How does an antibody grip a surface that mixes opposite charges with greasy side chains? The site considered here, on a TonB-dependent receptor from Tenacibaculum, sets glutamates and lysines among tyrosines, leucines and a valine. Covering nonpolar groups is generally rewarding, but taking water away from a charge is costly unless a suitable partner replaces it.

The target sequence, which may be one domain of the receptor: MFKKTPFFFLMIFSVALSAQISLKGKVYDEYLDPLPNVSIKSLQSTAATTSTSAGDFTLIIARKLPCIIQVSATGHKKEVIQIKSLDQELNIVLKELK

The starting antibody Fv: VH: QVQLQESGPGLVKPSETLSLTCTVSGFSISQGDWHWVRQAPGKGLEWLGVIEEDGDTNYNTPFTSRLTISVDTSKNQFSLKLSSVTAADTAVYYCARSFSGFISHWGQGTLVTVSS VL: EIVLTQSPDFQSVTPKEKVTITCRASQSVSDDLHWYQQKPDQSPKLLIKHASSLYSGIPSRFSGSGSGTDFTLTINSLEAEDAATYYCQQEDNNRLTFGQGTKLEIK

Predicted starting complex, target first:
Amino acid sequence: MFKKTPFFFLMIFSVALSAQISLKGKVYDEYLDPLPNVSIKSLQSTAATTSTSAGDFTLIIARKLPCIIQVSATGHKKEVIQIKSLDQELNIVLKELK
Amino acid sequence: QVQLQESGPGLVKPSETLSLTCTVSGFSISQGDWHWVRQAPGKGLEWLGVIEEDGDTNYNTPFTSRLTISVDTSKNQFSLKLSSVTAADTAVYYCARSFSGFISHWGQGTLVTVSS
Amino acid sequence: EIVLTQSPDFQSVTPKEKVTITCRASQSVSDDLHWYQQKPDQSPKLLIKHASSLYSGIPSRFSGSGSGTDFTLTINSLEAEDAATYYCQQEDNNRLTFGQGTKLEIK
Repeated sequence: MFKKTPFFFLMIFSVALSAQISLKGKVYDEYLDPLPNVSIKSLQSTAATTSTSAGDFTLIIARKLPCIIQVSATGHKKEVIQIKSLDQELNIVLKELK
Repeated sequence: QVQLQESGPGLVKPSETLSLTCTVSGFSISQGDWHWVRQAPGKGLEWLGVIEEDGDTNYNTPFTSRLTISVDTSKNQFSLKLSSVTAADTAVYYCARSFSGFISHWGQGTLVTVSS
Repeated sequence: EIVLTQSPDFQSVTPKEKVTITCRASQSVSDDLHWYQQKPDQSPKLLIKHASSLYSGIPSRFSGSGSGTDFTLTINSLEAEDAATYYCQQEDNNRLTFGQGTKLEIK
């Protein structure tokens, strides 16, 4: 008596991963010193990161440009930036609050 | 970290072209606004011009016919050419970077003497 | 074109005294007015940005004030090391203008 076992199609679990990109950059103060612990957030998702002690950041987002990010640090003016391409590193310079 | 350094001949003959290069280290020249400023001996600071991030230039009015500012992103450098020089062009030449209306970084300055 | 006129051109001062330098713009520059110190044989150094914001590492005896056309740089207790030439600078669409400079000497 043979029981037919259905083949379960293995769902391709990597579909979401193949739709992601990395935004890489560096955040500076007005004197071009690296800014650590800067908040970088997507305004179009829950994606967020912070800059390193060297000011570097990597933000993982869905592969869809343009995207809008918010960059903020204590004592500095918040910046909202539209990213249209990935062909250059992001160099973000924050203005001081008065 | 970020440094600007002028280089070029210290002596230029009258009627020739003064040519200087500013080498930028620690930051990409493809981003920012880059200026040349000069100072004749015992005199004040005189703005010459700027090359903007997009490659557009803006020159101080007395220099519009003689001045060319250009950028070489592969070398992280920008340059000054001032044609038809006279003794009045003898000065210390500074390269500079501006941000938010102020100059954030100055080069060390290089003296150029125009003399026969 | 915007012209910046500093006053005085030259001042001889005694240490510990208060020093005031003025900069007048030919038309309003809002707060886009910046101050630089230049010691002999050195590059200029930023002291104050946007009229009143002290640059990091500059001694608190330096202060700036003003808006529009009339600006003041103040040194509240002059030190010997403050002997230098001081310049104001404005920016308009990436065009820069400097004042003619104010030279401070120590008596």

None of these antibodies has been made or assayed, so every structure and outcome is a computed prediction. Residues are numbered sequentially along each chain, not by an antibody scheme. Each variant is built on the running best and compared with it. At first that is the starting design, which has no reliably modelled position on the target.

What does heavy-chain F99->H do in CDR-H3? Predicted affinity falls. The edit trades a nonpolar ring for a smaller, more polar one, but neither design can be placed on the target with confidence, so contacts cannot explain the drop.

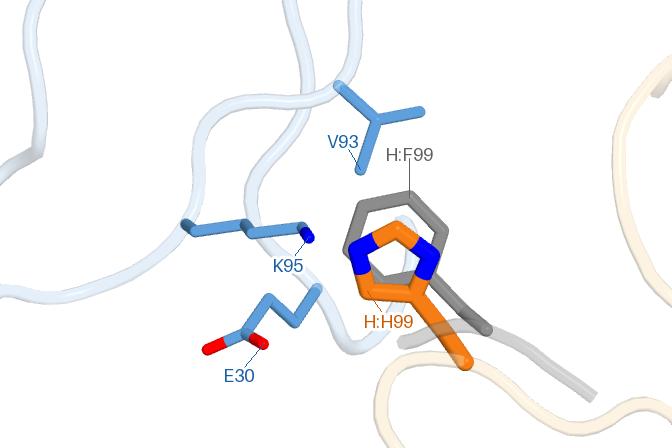
Heavy-chain F99->H is shown with the old side chain in gray, the new one in orange, and target E30, V93 and K95 in blue. These views use one predicted model apiece and draw its polar contacts as dashes; only those that persist from model to model count as bonds in the text.

How do heavy-chain F27->W in CDR-H1 and heavy-chain F99->Y fare together? The variant ranks lower. Both positions stay aromatic while gaining bulk and a polar group. The binding arrangement remains uncertain, and the starting design is still the running best.

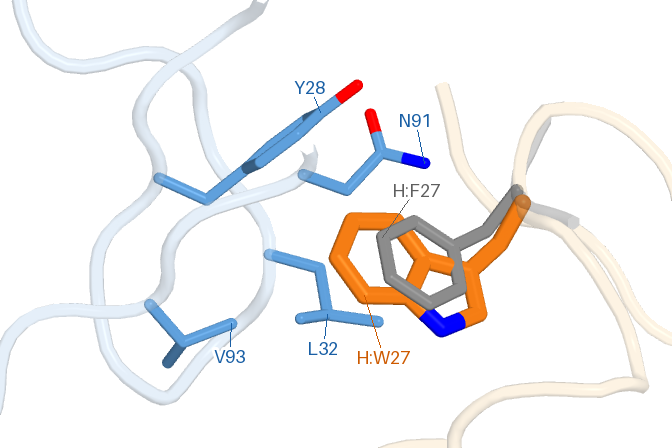
Heavy-chain F27->W is drawn with target Y28, L32, N91 and V93.

What about light-chain S30->G in CDR-L1 with light-chain Y55->M in CDR-L2? This pair is computed to be unfavorable. One edit removes a small polar side chain and the other swaps a ring for a flexible chain, but there is again no trustworthy interface to interpret.

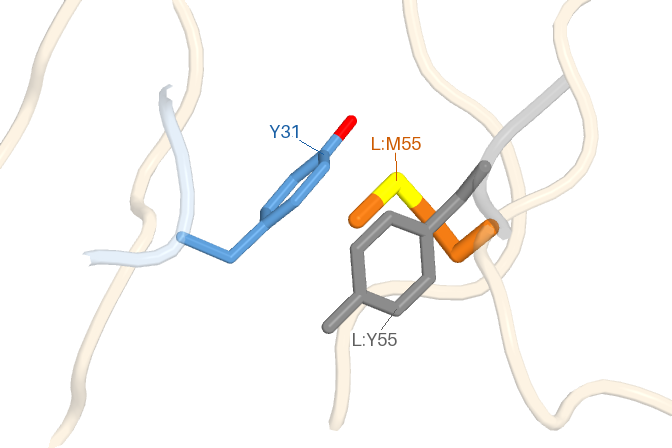
Light-chain Y55->M appears beside target Y31.

What follows from light-chain H50->E in CDR-L2? Predicted affinity rises, and this variant becomes the running best. The antibody now takes up a credible position, in which light-chain E50 forms a salt bridge with target K95. A likely reason for the gain is that a carboxylate complements lysine better than a mostly neutral histidine does.

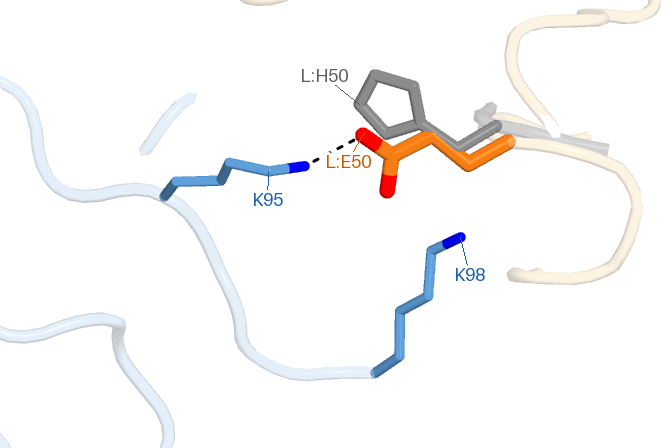
Light-chain H50->E is shown with target K95 and K98.

With that glutamate in place, how does light-chain Y55->M do alone? The variant is expected to be a much weaker binder. Light-chain Y55 rests against target Y31, and with methionine there the complex is no longer modelled reliably. Methionine may be a poor stand-in for the tyrosine's shape or its polar tip.

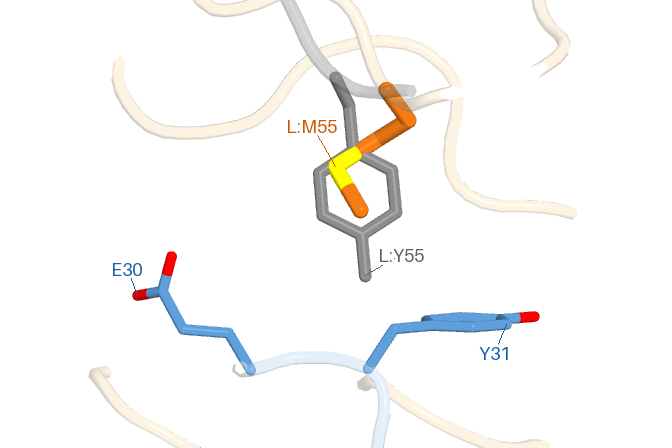
Light-chain Y55->M is drawn near target E30 and Y31.

What happens when heavy-chain Q31->T in CDR-H1 accompanies light-chain Y55->K? The pair is predicted to be helpful, and both edits are carried forward. Heavy-chain Q31 lies against target N91, whereas the shorter threonine only grazes target N91 and V93. Light-chain K55 keeps the contact with target Y31, as suits a long cationic side chain beside an aromatic ring.

Elsewhere, heavy-chain F102 comes to rest on target Y31, while light-chain E50 ends up near the like charge of target E30, a possible cost. Neither edit can be credited separately.

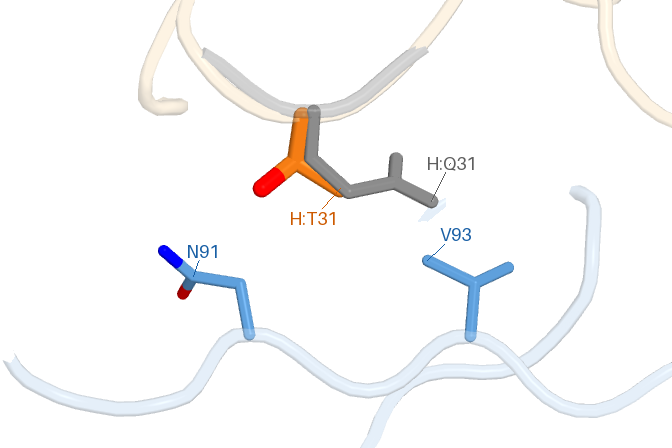
Heavy-chain Q31->T appears with target N91 and V93.

How does CDR-H3 respond to heavy-chain S104->H and H105->Y? Predicted affinity falls steeply. In the running best, heavy-chain S104 only brushes target E30, but heavy-chain H105 hydrogen-bonds to the backbone of target Y31 and nestles against target Y31 and L32. The variant has no dependable placement. Crowding by the larger side chains or loss of that hydrogen bond could be responsible.

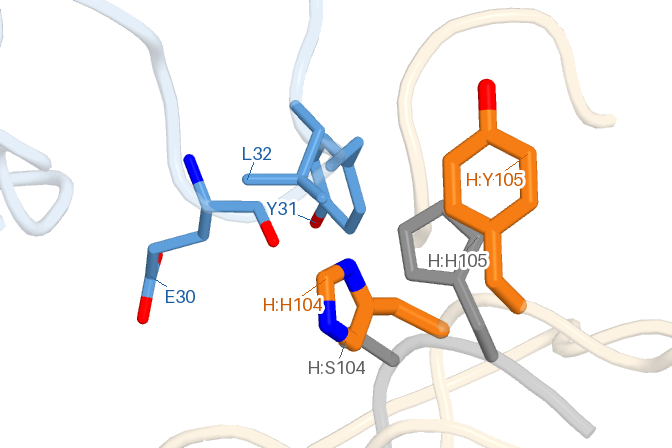
Heavy-chain S104->H and H105->Y are shown with target E30, Y31 and L32.

What comes of heavy-chain T31->Y with light-chain K49->H? The combination is computed to be strongly unfavorable. Heavy-chain T31 has only a glancing contact to lose. Light-chain K49, although a framework residue, forms salt bridges with target E30 and E96 and leans on target Y31. After the edits, the binding geometry is uncertain. Histidine probably lacks the reach and charge to serve those glutamates, though the bulky new tyrosine may also contribute.

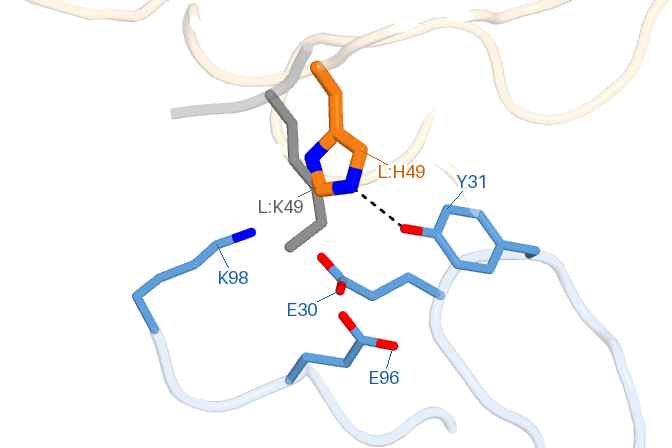
Light-chain K49->H is drawn among target E30, Y31, E96 and K98.

What is the effect of adding a methyl group at each of two serines, through heavy-chain S104->T and light-chain S53->T? The variant ranks higher and becomes the running best. Heavy-chain position 104 goes from skimming target E30 to packing against target Y31. Light-chain position 53, in CDR-L2, gives up a faint touch on target K98 and has no lasting contact.

Around them, heavy-chain R97 gains a hydrogen bond to the backbone of target E30, heavy-chain F102 eases off target E30 and Y31, and light-chain E50 is no longer close to target E30. The new bond and reduced repulsion plausibly help, but the share of each edit is unknown.

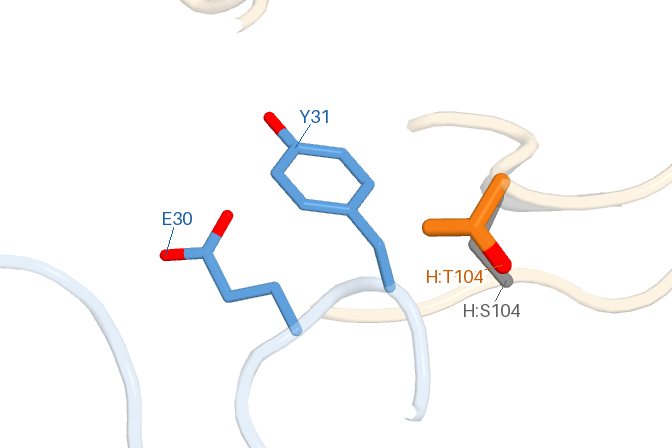
Heavy-chain S104->T appears beside target E30 and Y31.

What does heavy-chain R97->I do at the base of CDR-H3? It is predicted to be very harmful. Isoleucine preserves the arginine's contact with target L32, but its side chain cannot hydrogen-bond to the backbone of target E30. Heavy-chain F27 also loses target N91, and heavy-chain F99 loses target E30 and K95. New packing around target Y31 apparently fails to compensate, which suggests that the arginine helps align its neighbors.

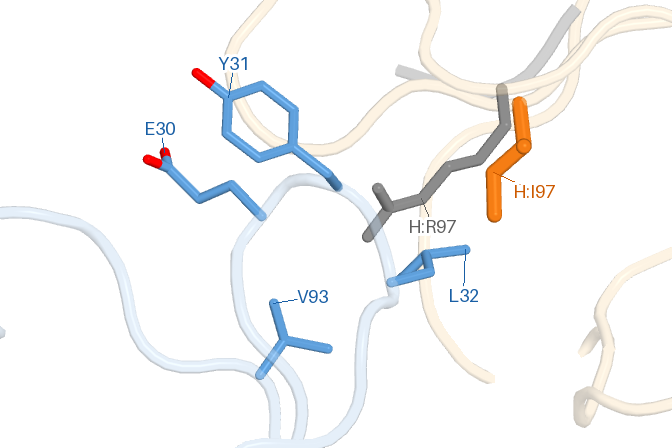
Heavy-chain R97->I is shown with target E30, Y31, L32 and V93.

How do two isoleucines fare, from heavy-chain F102->I in CDR-H3 and light-chain D31->I in CDR-L1? This variant ranks far lower. Heavy-chain I102 settles on target Y31, which the phenylalanine scarcely reaches, but light-chain I31 offers no steady contact in place of the aspartate's salt bridge to target K98.

The antibody also shifts. It gains contacts from heavy-chain G26 and F27 to target N91 and V93, while heavy-chain F99 and S100 let go of target K95. A looser hold on the target's lysines is a reasonable explanation, although the edits are not separated.

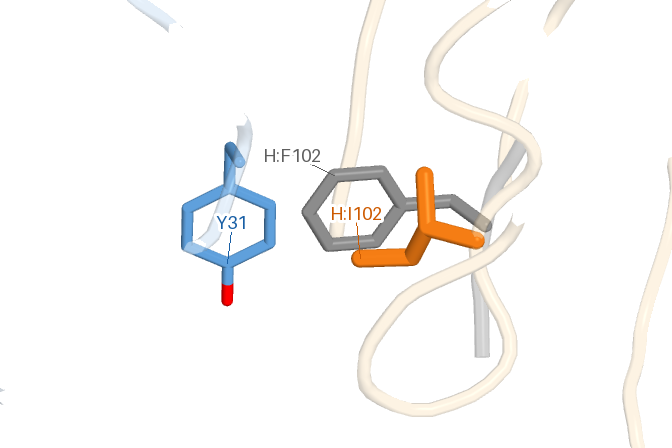
Heavy-chain F102->I is drawn with target Y31, with the old binder laid onto the new pose.

What about heavy-chain F27->L together with light-chain K55->V? A much weaker binder is expected. Beforehand, the ring of heavy-chain F27 spans target Y28, L32 and N91, and light-chain K55 lies along target Y31. With the smaller branched side chains, no convincing complex emerges. Either may be too short to maintain the old packing.

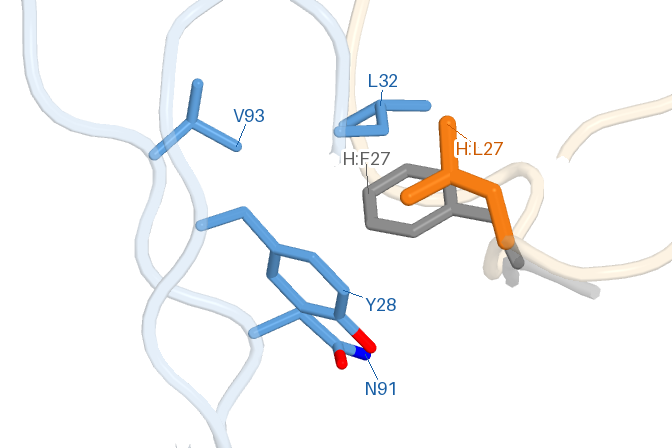
Heavy-chain F27->L appears with target Y28, L32, N91 and V93, with the variant laid onto the earlier design's pose.

Where do heavy-chain T104->I and light-chain E50->H lead? Predicted affinity falls sharply. Heavy-chain I104 still meets target Y31, and light-chain H50 still meets target K98, but the salt bridge to target K95 is gone. So are the hydrogen bonds from heavy-chain S100 to target K95 and from heavy-chain R97 to target E30, though light-chain K49 gains one to target Y31. The result agrees with the earlier benefit of glutamate at light-chain position 50, without clearing the isoleucine.

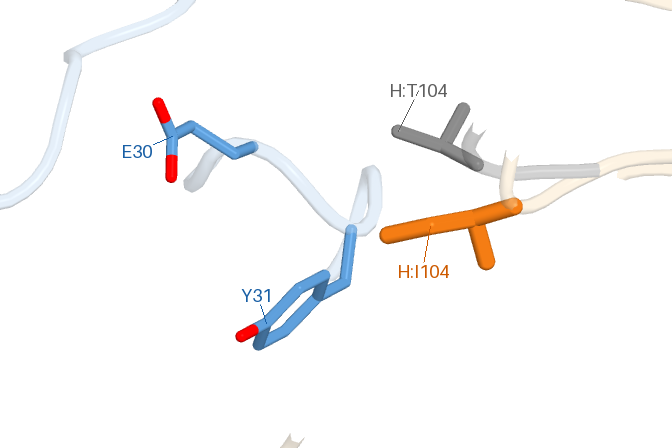
Heavy-chain T104->I is shown beside target E30 and Y31.

How does heavy-chain F27->W behave on its own? It is computed to be unfavorable. Tryptophan keeps the phenylalanine's contacts with target Y28, L32 and N91 and adds target V93, while heavy-chain F102 and light-chain L46 pick up target Y31. These contacts do not account for the decline, and they show that touching more of the target need not improve a design.

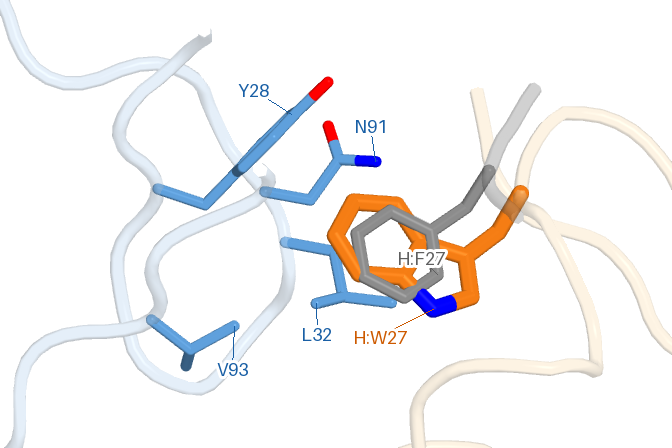
Heavy-chain F27->W is pictured among target Y28, L32, N91 and V93.

What do heavy-chain F27->M and H105->M do together? They are predicted to be very harmful. Heavy-chain M27 reaches the same target residues as the phenylalanine. Heavy-chain M105 retains only target L32, losing both the packing and the backbone hydrogen bond at target Y31. Heavy-chain R97 also loses its bond to target E30, and heavy-chain T104 moves from target Y31 to E30. The lost backbone bonds cast suspicion on the histidine's replacement, but losing the phenylalanine ring may matter too.

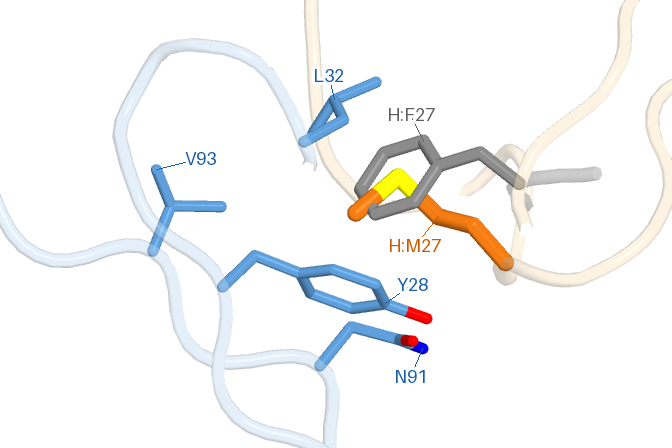
Heavy-chain F27->M is drawn with target Y28, L32, N91 and V93.

What difference does a single hydroxyl make, in heavy-chain F99->Y? The variant ranks lower. Phenylalanine sits against target E30, V93 and K95. Tyrosine keeps the first two and adds a hydrogen bond to the backbone of target V93, but gives up target K95. Perhaps the new bond does not repay the lost packing and the cost of removing water from the hydroxyl.

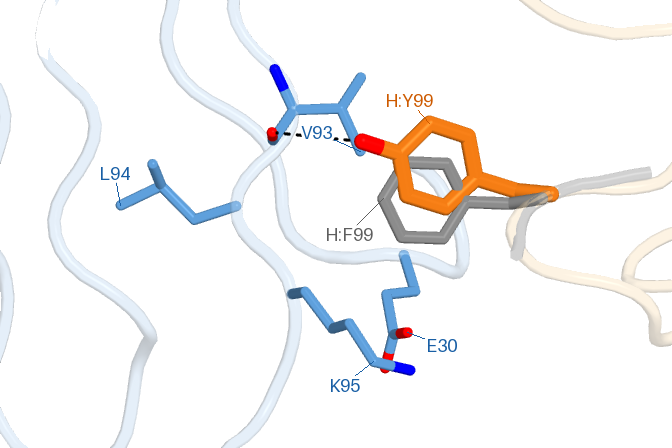
Heavy-chain F99->Y appears with target E30, V93, L94 and K95.

How does heavy-chain T31->N fare alongside light-chain D31->R? Predicted affinity falls. The asparagine keeps the threonine's contact with target N91 and adds a hydrogen bond to it. Light-chain R31, however, forfeits the salt bridge to target K98 and finds no stable partner. Reversing a charge that faces a lysine probably outweighs any benefit on the heavy chain.

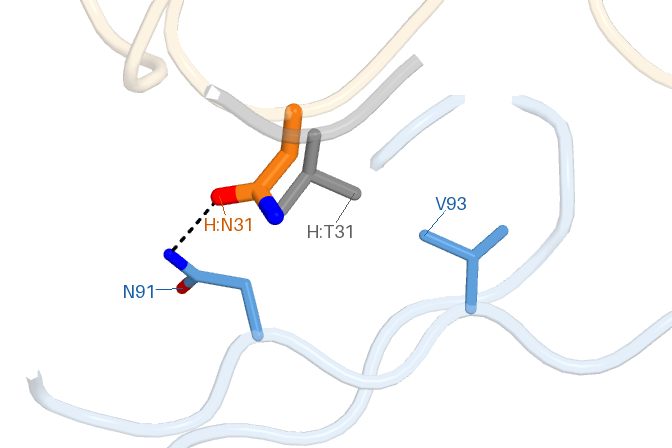
Heavy-chain T31->N is shown near target N91 and V93.

What results from heavy-chain F99->R with light-chain K55->M? The variant is expected to be a far weaker binder. The edits remove the ring that lies on target E30, V93 and K95 and the lysine that lies on target Y31, and the antibody can no longer be placed with confidence. Arginine might be repelled by target K95, and methionine at light-chain position 55 has already fared poorly, so either edit could contribute.

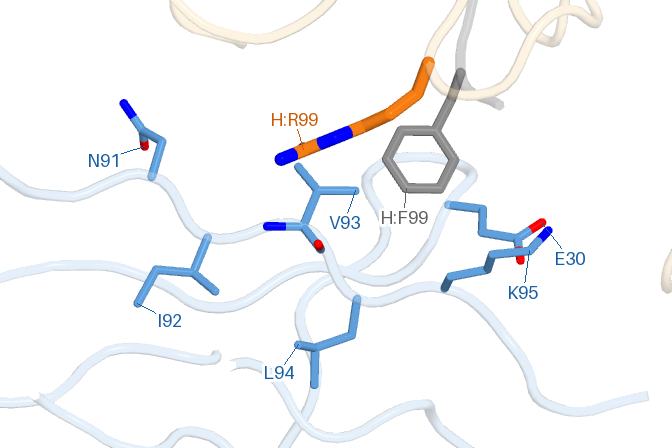
Heavy-chain F99->R is drawn with target residues including E30, V93 and K95, with the variant laid onto the earlier design's pose.

The best design overall carries heavy-chain Q31->T and S104->T with light-chain H50->E, S53->T and Y55->K. It ranks far higher than the start, and its interface is predicted with moderate confidence.

Its sequence: VH: QVQLQESGPGLVKPSETLSLTCTVSGFSISTGDWHWVRQAPGKGLEWLGVIEEDGDTNYNTPFTSRLTISVDTSKNQFSLKLSSVTAADTAVYYCARSFSGFITHWGQGTLVTVSS VL: EIVLTQSPDFQSVTPKEKVTITCRASQSVSDDLHWYQQKPDQSPKLLIKEASTLKSGIPSRFSGSGSGTDFTLTINSLEAEDAATYYCQQEDNNRLTFGQGTKLEIK

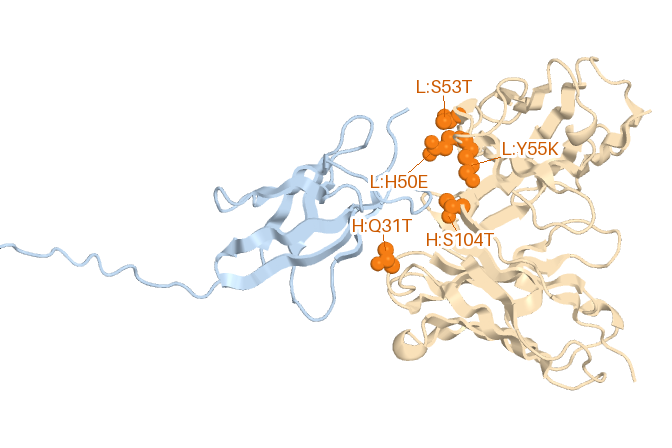
The whole final complex is shown with the target in pale blue, the binder in pale orange, and the side chains that differ from the start as orange spheres.

The predictions favor a light chain that answers the target's charges: acidic D31 for target K98, acidic E50 for target K95, and basic K49 for target E30 and E96. Of these, light-chain E50 has the clearest support, since its benefit appears in a single edit. Against target Y31, light-chain position 55 accommodates lysine or tyrosine, while every variant with methionine there ranks lower.

On the heavy chain, the predictions favor close packing combined with hydrogen bonds. Phenylalanine is preferred at position 27, over target Y28, L32 and N91, and at position 99, over target E30, V93 and K95. Heavy-chain R97 and H105 bond to the backbone of target E30 and Y31, and they join heavy-chain V2 around target L32. Small hydroxyl-bearing residues complete the surface, with heavy-chain T31 on target N91, heavy-chain S100 bonded to target K95, and heavy-chain T104 on target Y31.

The computed outcomes argue against removing or reversing the paired charges, replacing the backbone-bonding side chains with nonpolar ones, and exchanging those two phenylalanines for larger or more polar rings, even when the replacement offers an extra contact.